Client: What is the starting design, and how does it sit on its target?

The target is yeast large ribosomal subunit protein bL33m: MVKVKSKNSVIKLLSTAASGYSRYISIKKGAPLVTQVRYDPVVKRHVLFKEAKKRKVAERKPLDFLRTAK

The binder is an antibody Fv, numbered sequentially along each chain: VH: EVQLVESGGGLVQPDGSLRLSCAVSGYSLDDIGSNNWIRQAPGKGLEWVASVDFIEFETYNPSVKGRITISRDDSKNTFYLQMNSLRAEDTAVYYCAREVQTESGKILDVWGQGTLVTVSS VL: DIQLTQSPSSLSASVGDRVTITCRASQSLSDDGINALNWYQQKPGKAPKLLIYAASNLQSGVPSRFSGSGSGTDFTLTISSLQPEDFATYYCQQYLVNRLTFGQGTKVEIK

Consultant: All structures and binding outcomes here are computed, not measured. On VH, Ile32 and Phe54 pack against target Val10, and Phe54 also against Tyr24. VH Ile55 meets target Lys12, and VH Phe57 meets Leu14 and Ala52. VH Asp53 and Glu56 form salt bridges with target Lys12 and Lys53 respectively. On VL, Asp31, Leu96, Val97 and Asn98 cover the target's Gly20 to Ser22 stretch and its Pro41 and Val42 loop.

Client: What is the predicted impact of VH I55L with F57I, both in CDR-H2?

Consultant: Predicted binding strength increases, so both carry forward. VH Leu55 keeps the Lys12 contact and a hydrogen bond to the Lys53 backbone, while adding target Ile11 and Tyr24. VH Ile57 trades Leu14 and Ala52 for Lys12 and Lys53, whose long carbon stems suit aliphatic partners. The added packing may outweigh the loss of VH Glu56's salt bridge.

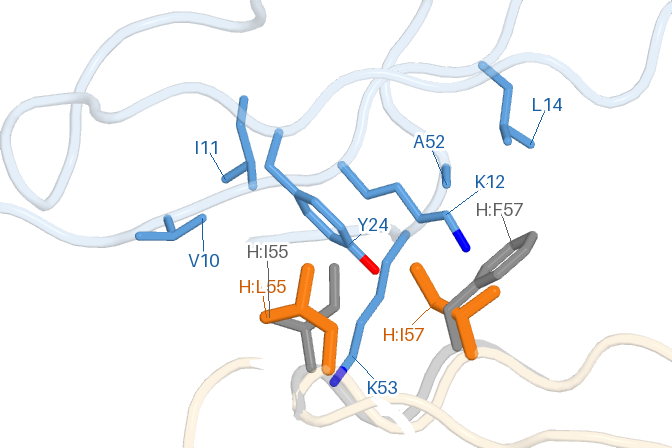
VH I55L and F57I near target Lys12, Tyr24 and Lys53, with old side chains gray, new ones orange and target residues blue. Here and below, any dashes link polar atoms that lie close in one sampled model; the text goes by what most predictions agree on, which may be fewer bonds.

Client: Is VH S34D with I57V modelled as stronger or weaker than the best design so far?

Consultant: Weaker, with no reliable pose. VH Ser34 only grazes target Tyr24, and aspartate puts a charge there. Valine shortens the side chain resting on target Lys12 and Lys53. Either could be responsible.

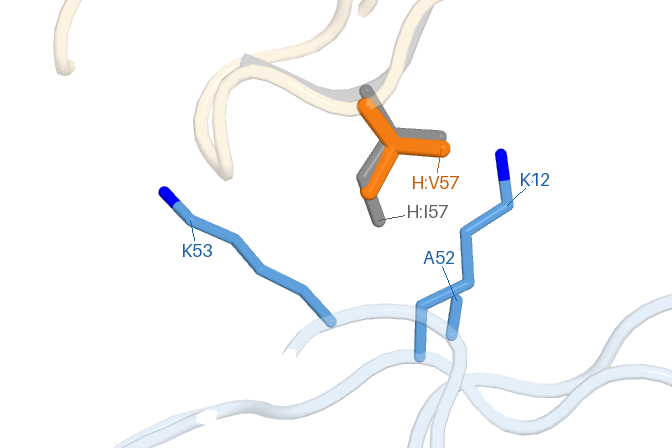
VH I57V beside target Lys12, Ala52 and Lys53.

Client: Do VH Q101F, VL D32E and VL N98Y tend to improve or spoil predicted binding?

Consultant: They tend to improve it, and all are kept. Two previously idle positions engage: VH Phe101 in CDR-H3 packs on target Tyr24, and the longer VL Glu32 in CDR-L1 reaches Arg23 for a salt bridge. VL Tyr98 keeps the backbone pairing with target Gly20 but swaps its other hydrogen bonds for packing. VH Asp53 loses its Lys12 bridge, and VL Asp31 its Pro41 contact. The credit belongs to the set.

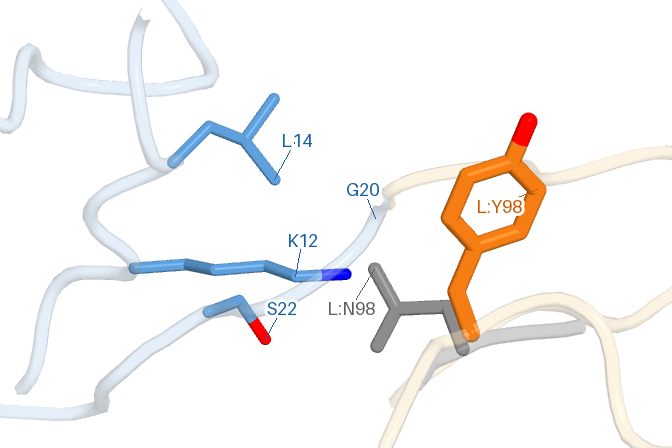
VL N98Y with target Lys12, Leu14, Gly20 and Ser22.

Client: Do VH I57K, VH K106S and VL D31Y compromise modelled recognition?

Consultant: Yes, severely, and no dependable pose emerges. VH Lys57 would bring positive charge against two target lysines, while a bulky VL Tyr31 may disrupt aspartate's hydrogen bond to target Tyr21. VH Lys106 has only a marginal contact with Tyr24 to lose.

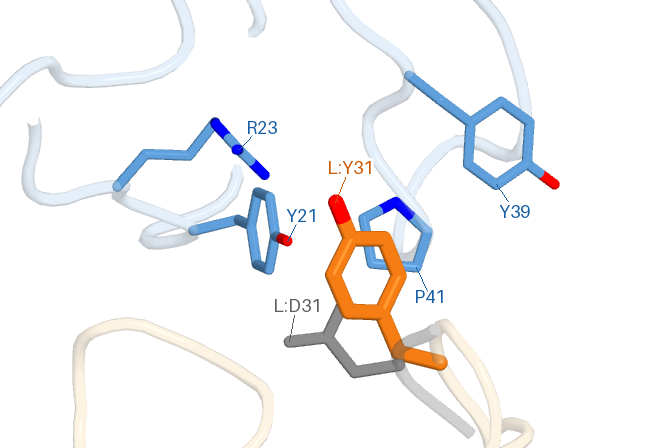
VL D31Y laid onto the earlier pose, near target Tyr21, Arg23, Tyr39 and Pro41.

Client: True or false: VH I57F, VL E32D and VL L100W would cost predicted binding.

Consultant: True, a great deal is lost, and the pose is uncertain. Two mutations restore starting residues, giving up VH Ile57's fit against the target lysines and probably VL Glu32's reach to Arg23. VL Trp100 adds bulk where leucine makes no lasting contact.

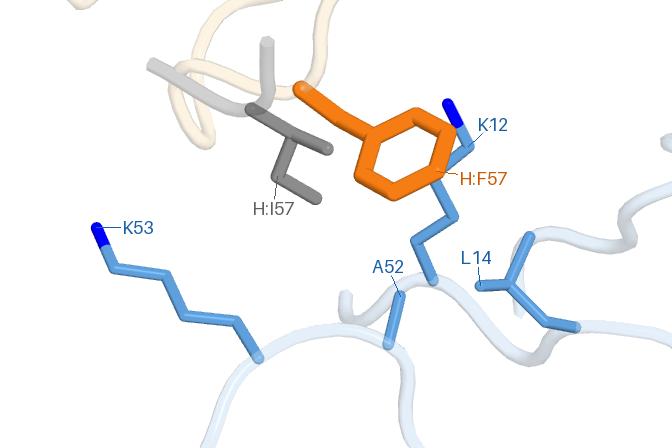
VH I57F among target Lys12, Leu14, Ala52 and Lys53.

Client: How do VH L55T and F101Y affect computed binding strength?

Consultant: It falls sharply, leaving no trustworthy pose. In the best design so far, VH Leu55 spans target Val10, Ile11, Lys12 and Tyr24, which a small polar threonine probably cannot do. VH Tyr101 also adds a hydroxyl to the ring packed against Tyr24.

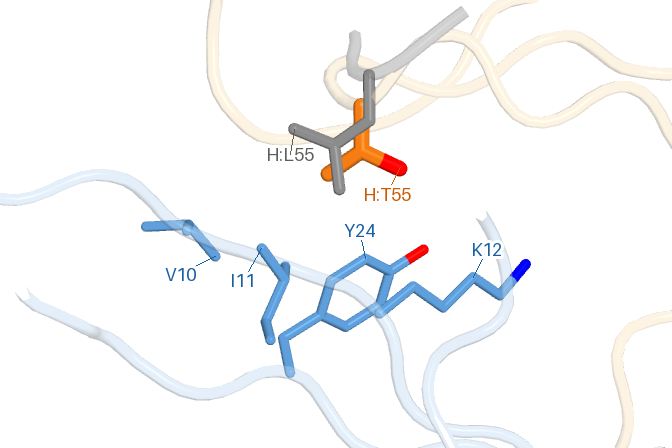
VH L55T against target Val10, Ile11, Lys12 and Tyr24.

Client: Which describes VL Q27E with L96F in the predictions, stronger or weaker?

Consultant: Much weaker, without a settled pose. VL Leu96 in CDR-L3 fits against target Tyr21 and Val42, where a rigid ring may be too large. VL Glu27 puts charge near the hydrophobic Val42, which glutamine just brushes.

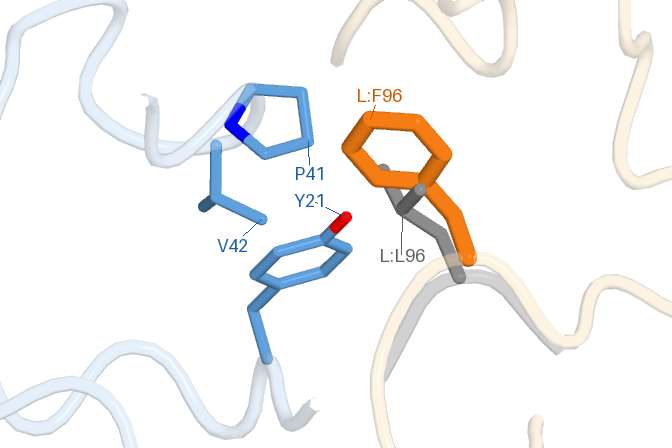
VL L96F laid onto the earlier pose, beside target Tyr21, Pro41 and Val42.

Client: Are VH L55P and VL V97S expected to improve or spoil binding?

Consultant: To spoil it badly, with no convincing placement. Proline lacks leucine's reach and has no backbone NH, which could cost the hydrogen bond to target Lys53. Serine removes the nonpolar surface that VL Val97 lays over target Gly20.

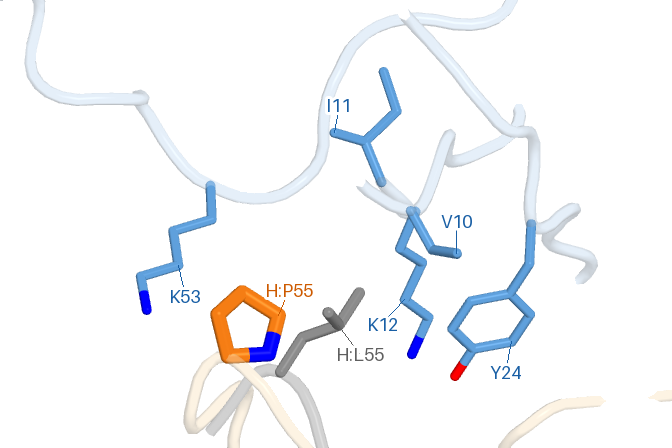
VH L55P laid onto the earlier pose, near target Val10, Ile11, Lys12, Tyr24 and Lys53.

Client: Is predicted recognition compromised by VH F54M with VL L96Y?

Consultant: Yes, heavily, and the pose is unresolved. Flexible methionine replaces the flat VH ring packed on target Val10 and Tyr24. VL position 96 again receives an aromatic, which may crowd target Tyr21 and Val42.

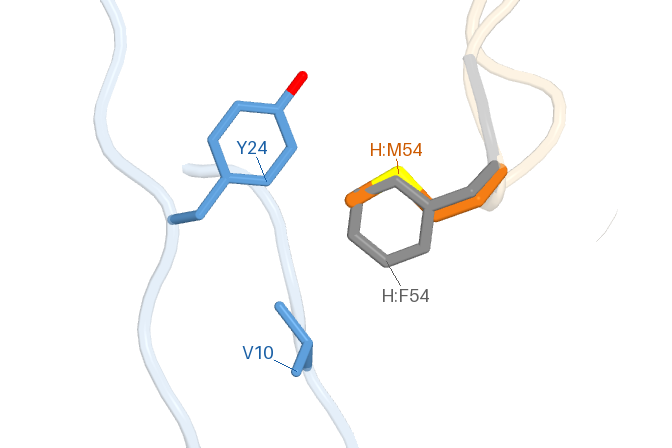
VH F54M laid onto the earlier pose, beside target Val10 and Tyr24.

Client: True or false: VH I57V with VL E32N would lose binding in the model.

Consultant: True, by a wide margin, with no reliable pose. Neutral asparagine cannot form VL Glu32's salt bridge to target Arg23, and valine offers less surface to Lys12 and Lys53. Both mutants with VH Val57 do poorly, but neither isolates it.

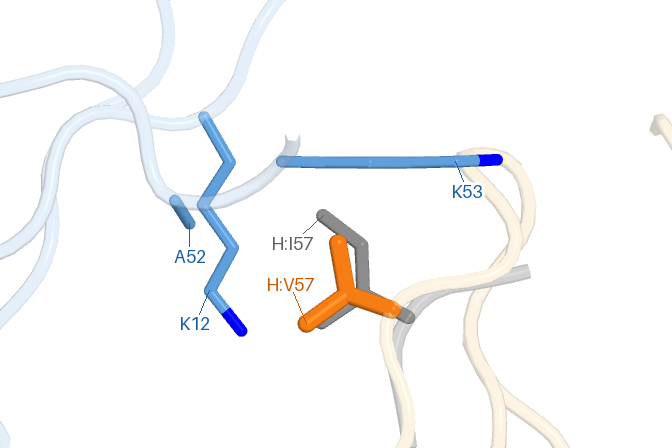
VH I57V near target Lys12, Ala52 and Lys53.

Client: What do VH E99Q and E103S do to predicted binding strength?

Consultant: It increases, and both join the best design so far. They remove two negative charges from CDR-H3, but neither position touches the target consistently before or after, so contacts don't explain the gain.

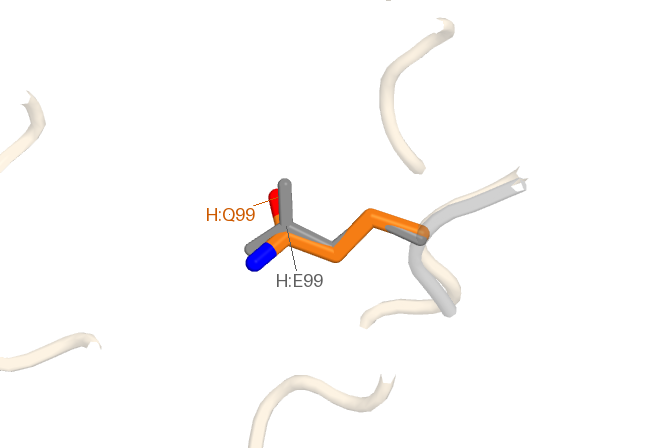
VH E99Q, with no target residue close enough to draw.

Client: Is VH F54N with VL D31E a stronger or weaker binder in the model?

Consultant: Far weaker, and it cannot be placed with confidence. Asparagine gives up the VH ring's packing on target Val10 and Tyr24. VL Glu31 keeps aspartate's charge, but its extra length may misalign the hydrogen bond to target Tyr21.

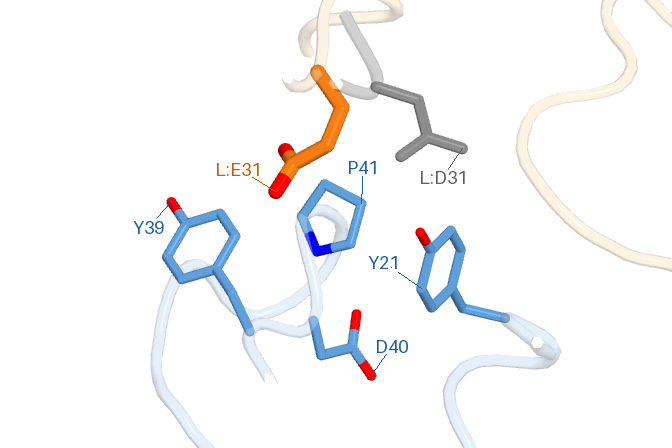
VL D31E laid onto the earlier pose, near target Tyr21, Tyr39, Asp40 and Pro41.

Client: On this updated design, do VL Q27E and L96F tend to improve or spoil predicted binding?

Consultant: They again spoil it greatly, leaving the pose in doubt. The CDR-H3 changes do not rescue the pair, and charge or crowding around target Val42 remains a plausible cause.

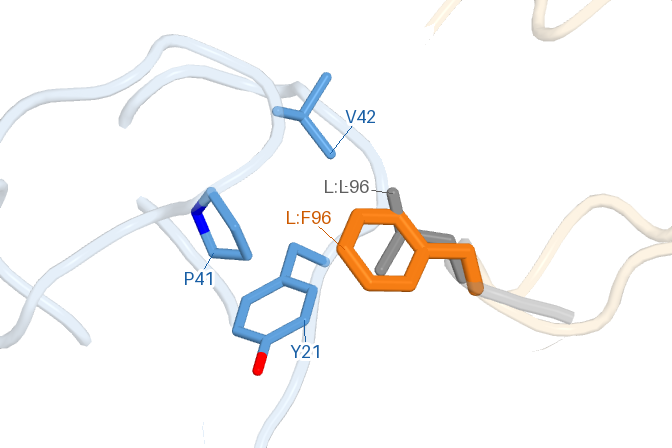
VL L96F with target Tyr21, Pro41 and Val42.

Client: Do VH I107M and VL S30L compromise computed recognition?

Consultant: No, it improves, and both are retained. VH position 107 has no persistent target contact either way, and VL Leu30 only skims target Pro41, as serine does. The contacts offer no clear reason.

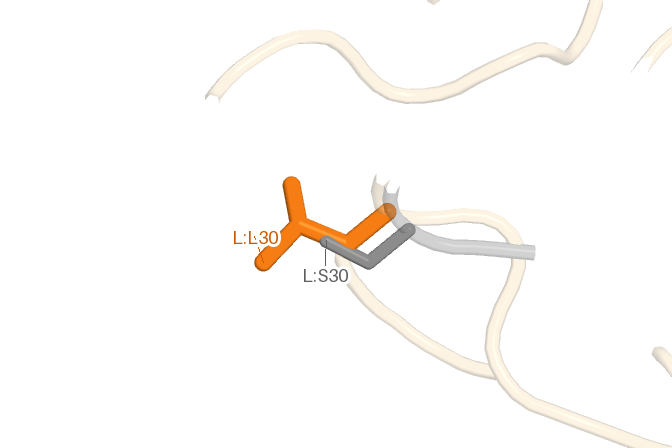
VL S30L, with no target residue near enough to show.

Client: True or false: VH S104K with VL Q27M, N57R and Y98D would cost predicted binding.

Consultant: False, it gains, and all four carry forward. VL Asp98 keeps the backbone pairing with target Gly20 and exchanges tyrosine's packing for a salt bridge to Lys12 and a hydrogen bond to Ser22. VL Met27 turns a glancing touch on target Val42 into hydrophobic packing. VH Lys104 and VL Arg57 make no steady contact, so the other two are likelier contributors.

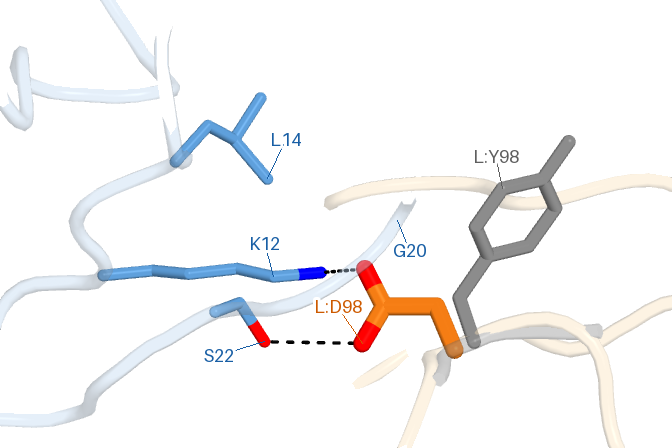
VL Y98D among target Lys12, Leu14, Gly20 and Ser22.

Client: What is the modelled impact of VH F101W with VL D98Y?

Consultant: Predicted binding strength decreases steeply. VL Tyr98 still holds target Gly20 but forfeits the Lys12 and Ser22 bonds. VH Trp101 packs on target Tyr24, yet VH Phe54 loses its own contact there, perhaps displaced by the larger ring. Tyr98 serves in earlier leading designs, so it may not account for the whole drop.

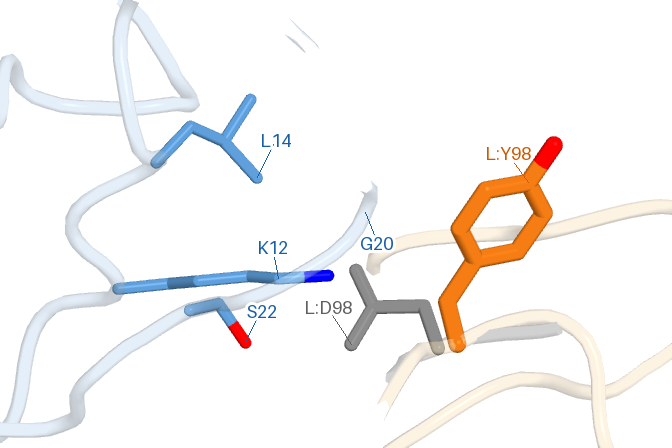
VL D98Y beside target Lys12, Leu14, Gly20 and Ser22.

Client: Which design is best overall?

Consultant: The mutant that adds VH S104K and VL Q27M, N57R and Y98D. It also carries VH I55L, F57I, E99Q, Q101F, E103S and I107M, and VL S30L and D32E. Its modelled interface is confident, and its predicted binding is far better than the starting design's.

Its sequence is: VH: EVQLVESGGGLVQPDGSLRLSCAVSGYSLDDIGSNNWIRQAPGKGLEWVASVDFLEIETYNPSVKGRITISRDDSKNTFYLQMNSLRAEDTAVYYCARQVFTSKGKMLDVWGQGTLVTVSS VL: DIQLTQSPSSLSASVGDRVTITCRASMSLLDEGINALNWYQQKPGKAPKLLIYAASRLQSGVPSRFSGSGSGTDFTLTISSLQPEDFATYYCQQYLVDRLTFGQGTKVEIK

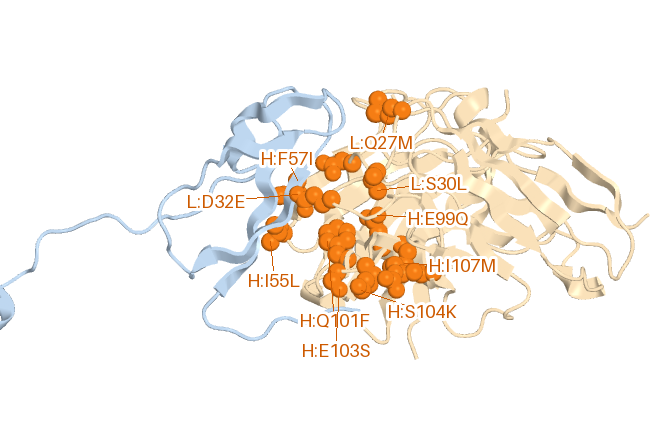
The final complex, with the target pale blue, the binder pale orange and side chains that differ from the start as orange spheres.

Client: What does this target want from a binder?

Consultant: The predictions favor hydrophobic cover on its strands: VH Phe54 and Leu55 over target Val10 and Tyr24, VH Phe101 on Tyr24, and VH Ile57 along Lys12 and Lys53. On its loops they favor nonaromatic hydrophobic groups, with VL Met27 and Leu96 at target Val42 and VL Val97 at Gly20. Around these, they favor acids of the appropriate length: VL Glu32 for target Arg23, VL Asp98 for Lys12 and Ser22, VL Asp31 for Tyr21, and VH Asp53 hydrogen-bonding to Tyr24.

They disfavor small or polar replacements at VH 54 and 55, positive charge at VH 57, rings larger than phenylalanine at VH 101, aromatics at VL 96, and shortening or neutralizing VL Glu32. Every mutant combines mutations, so each of these preferences is an inference.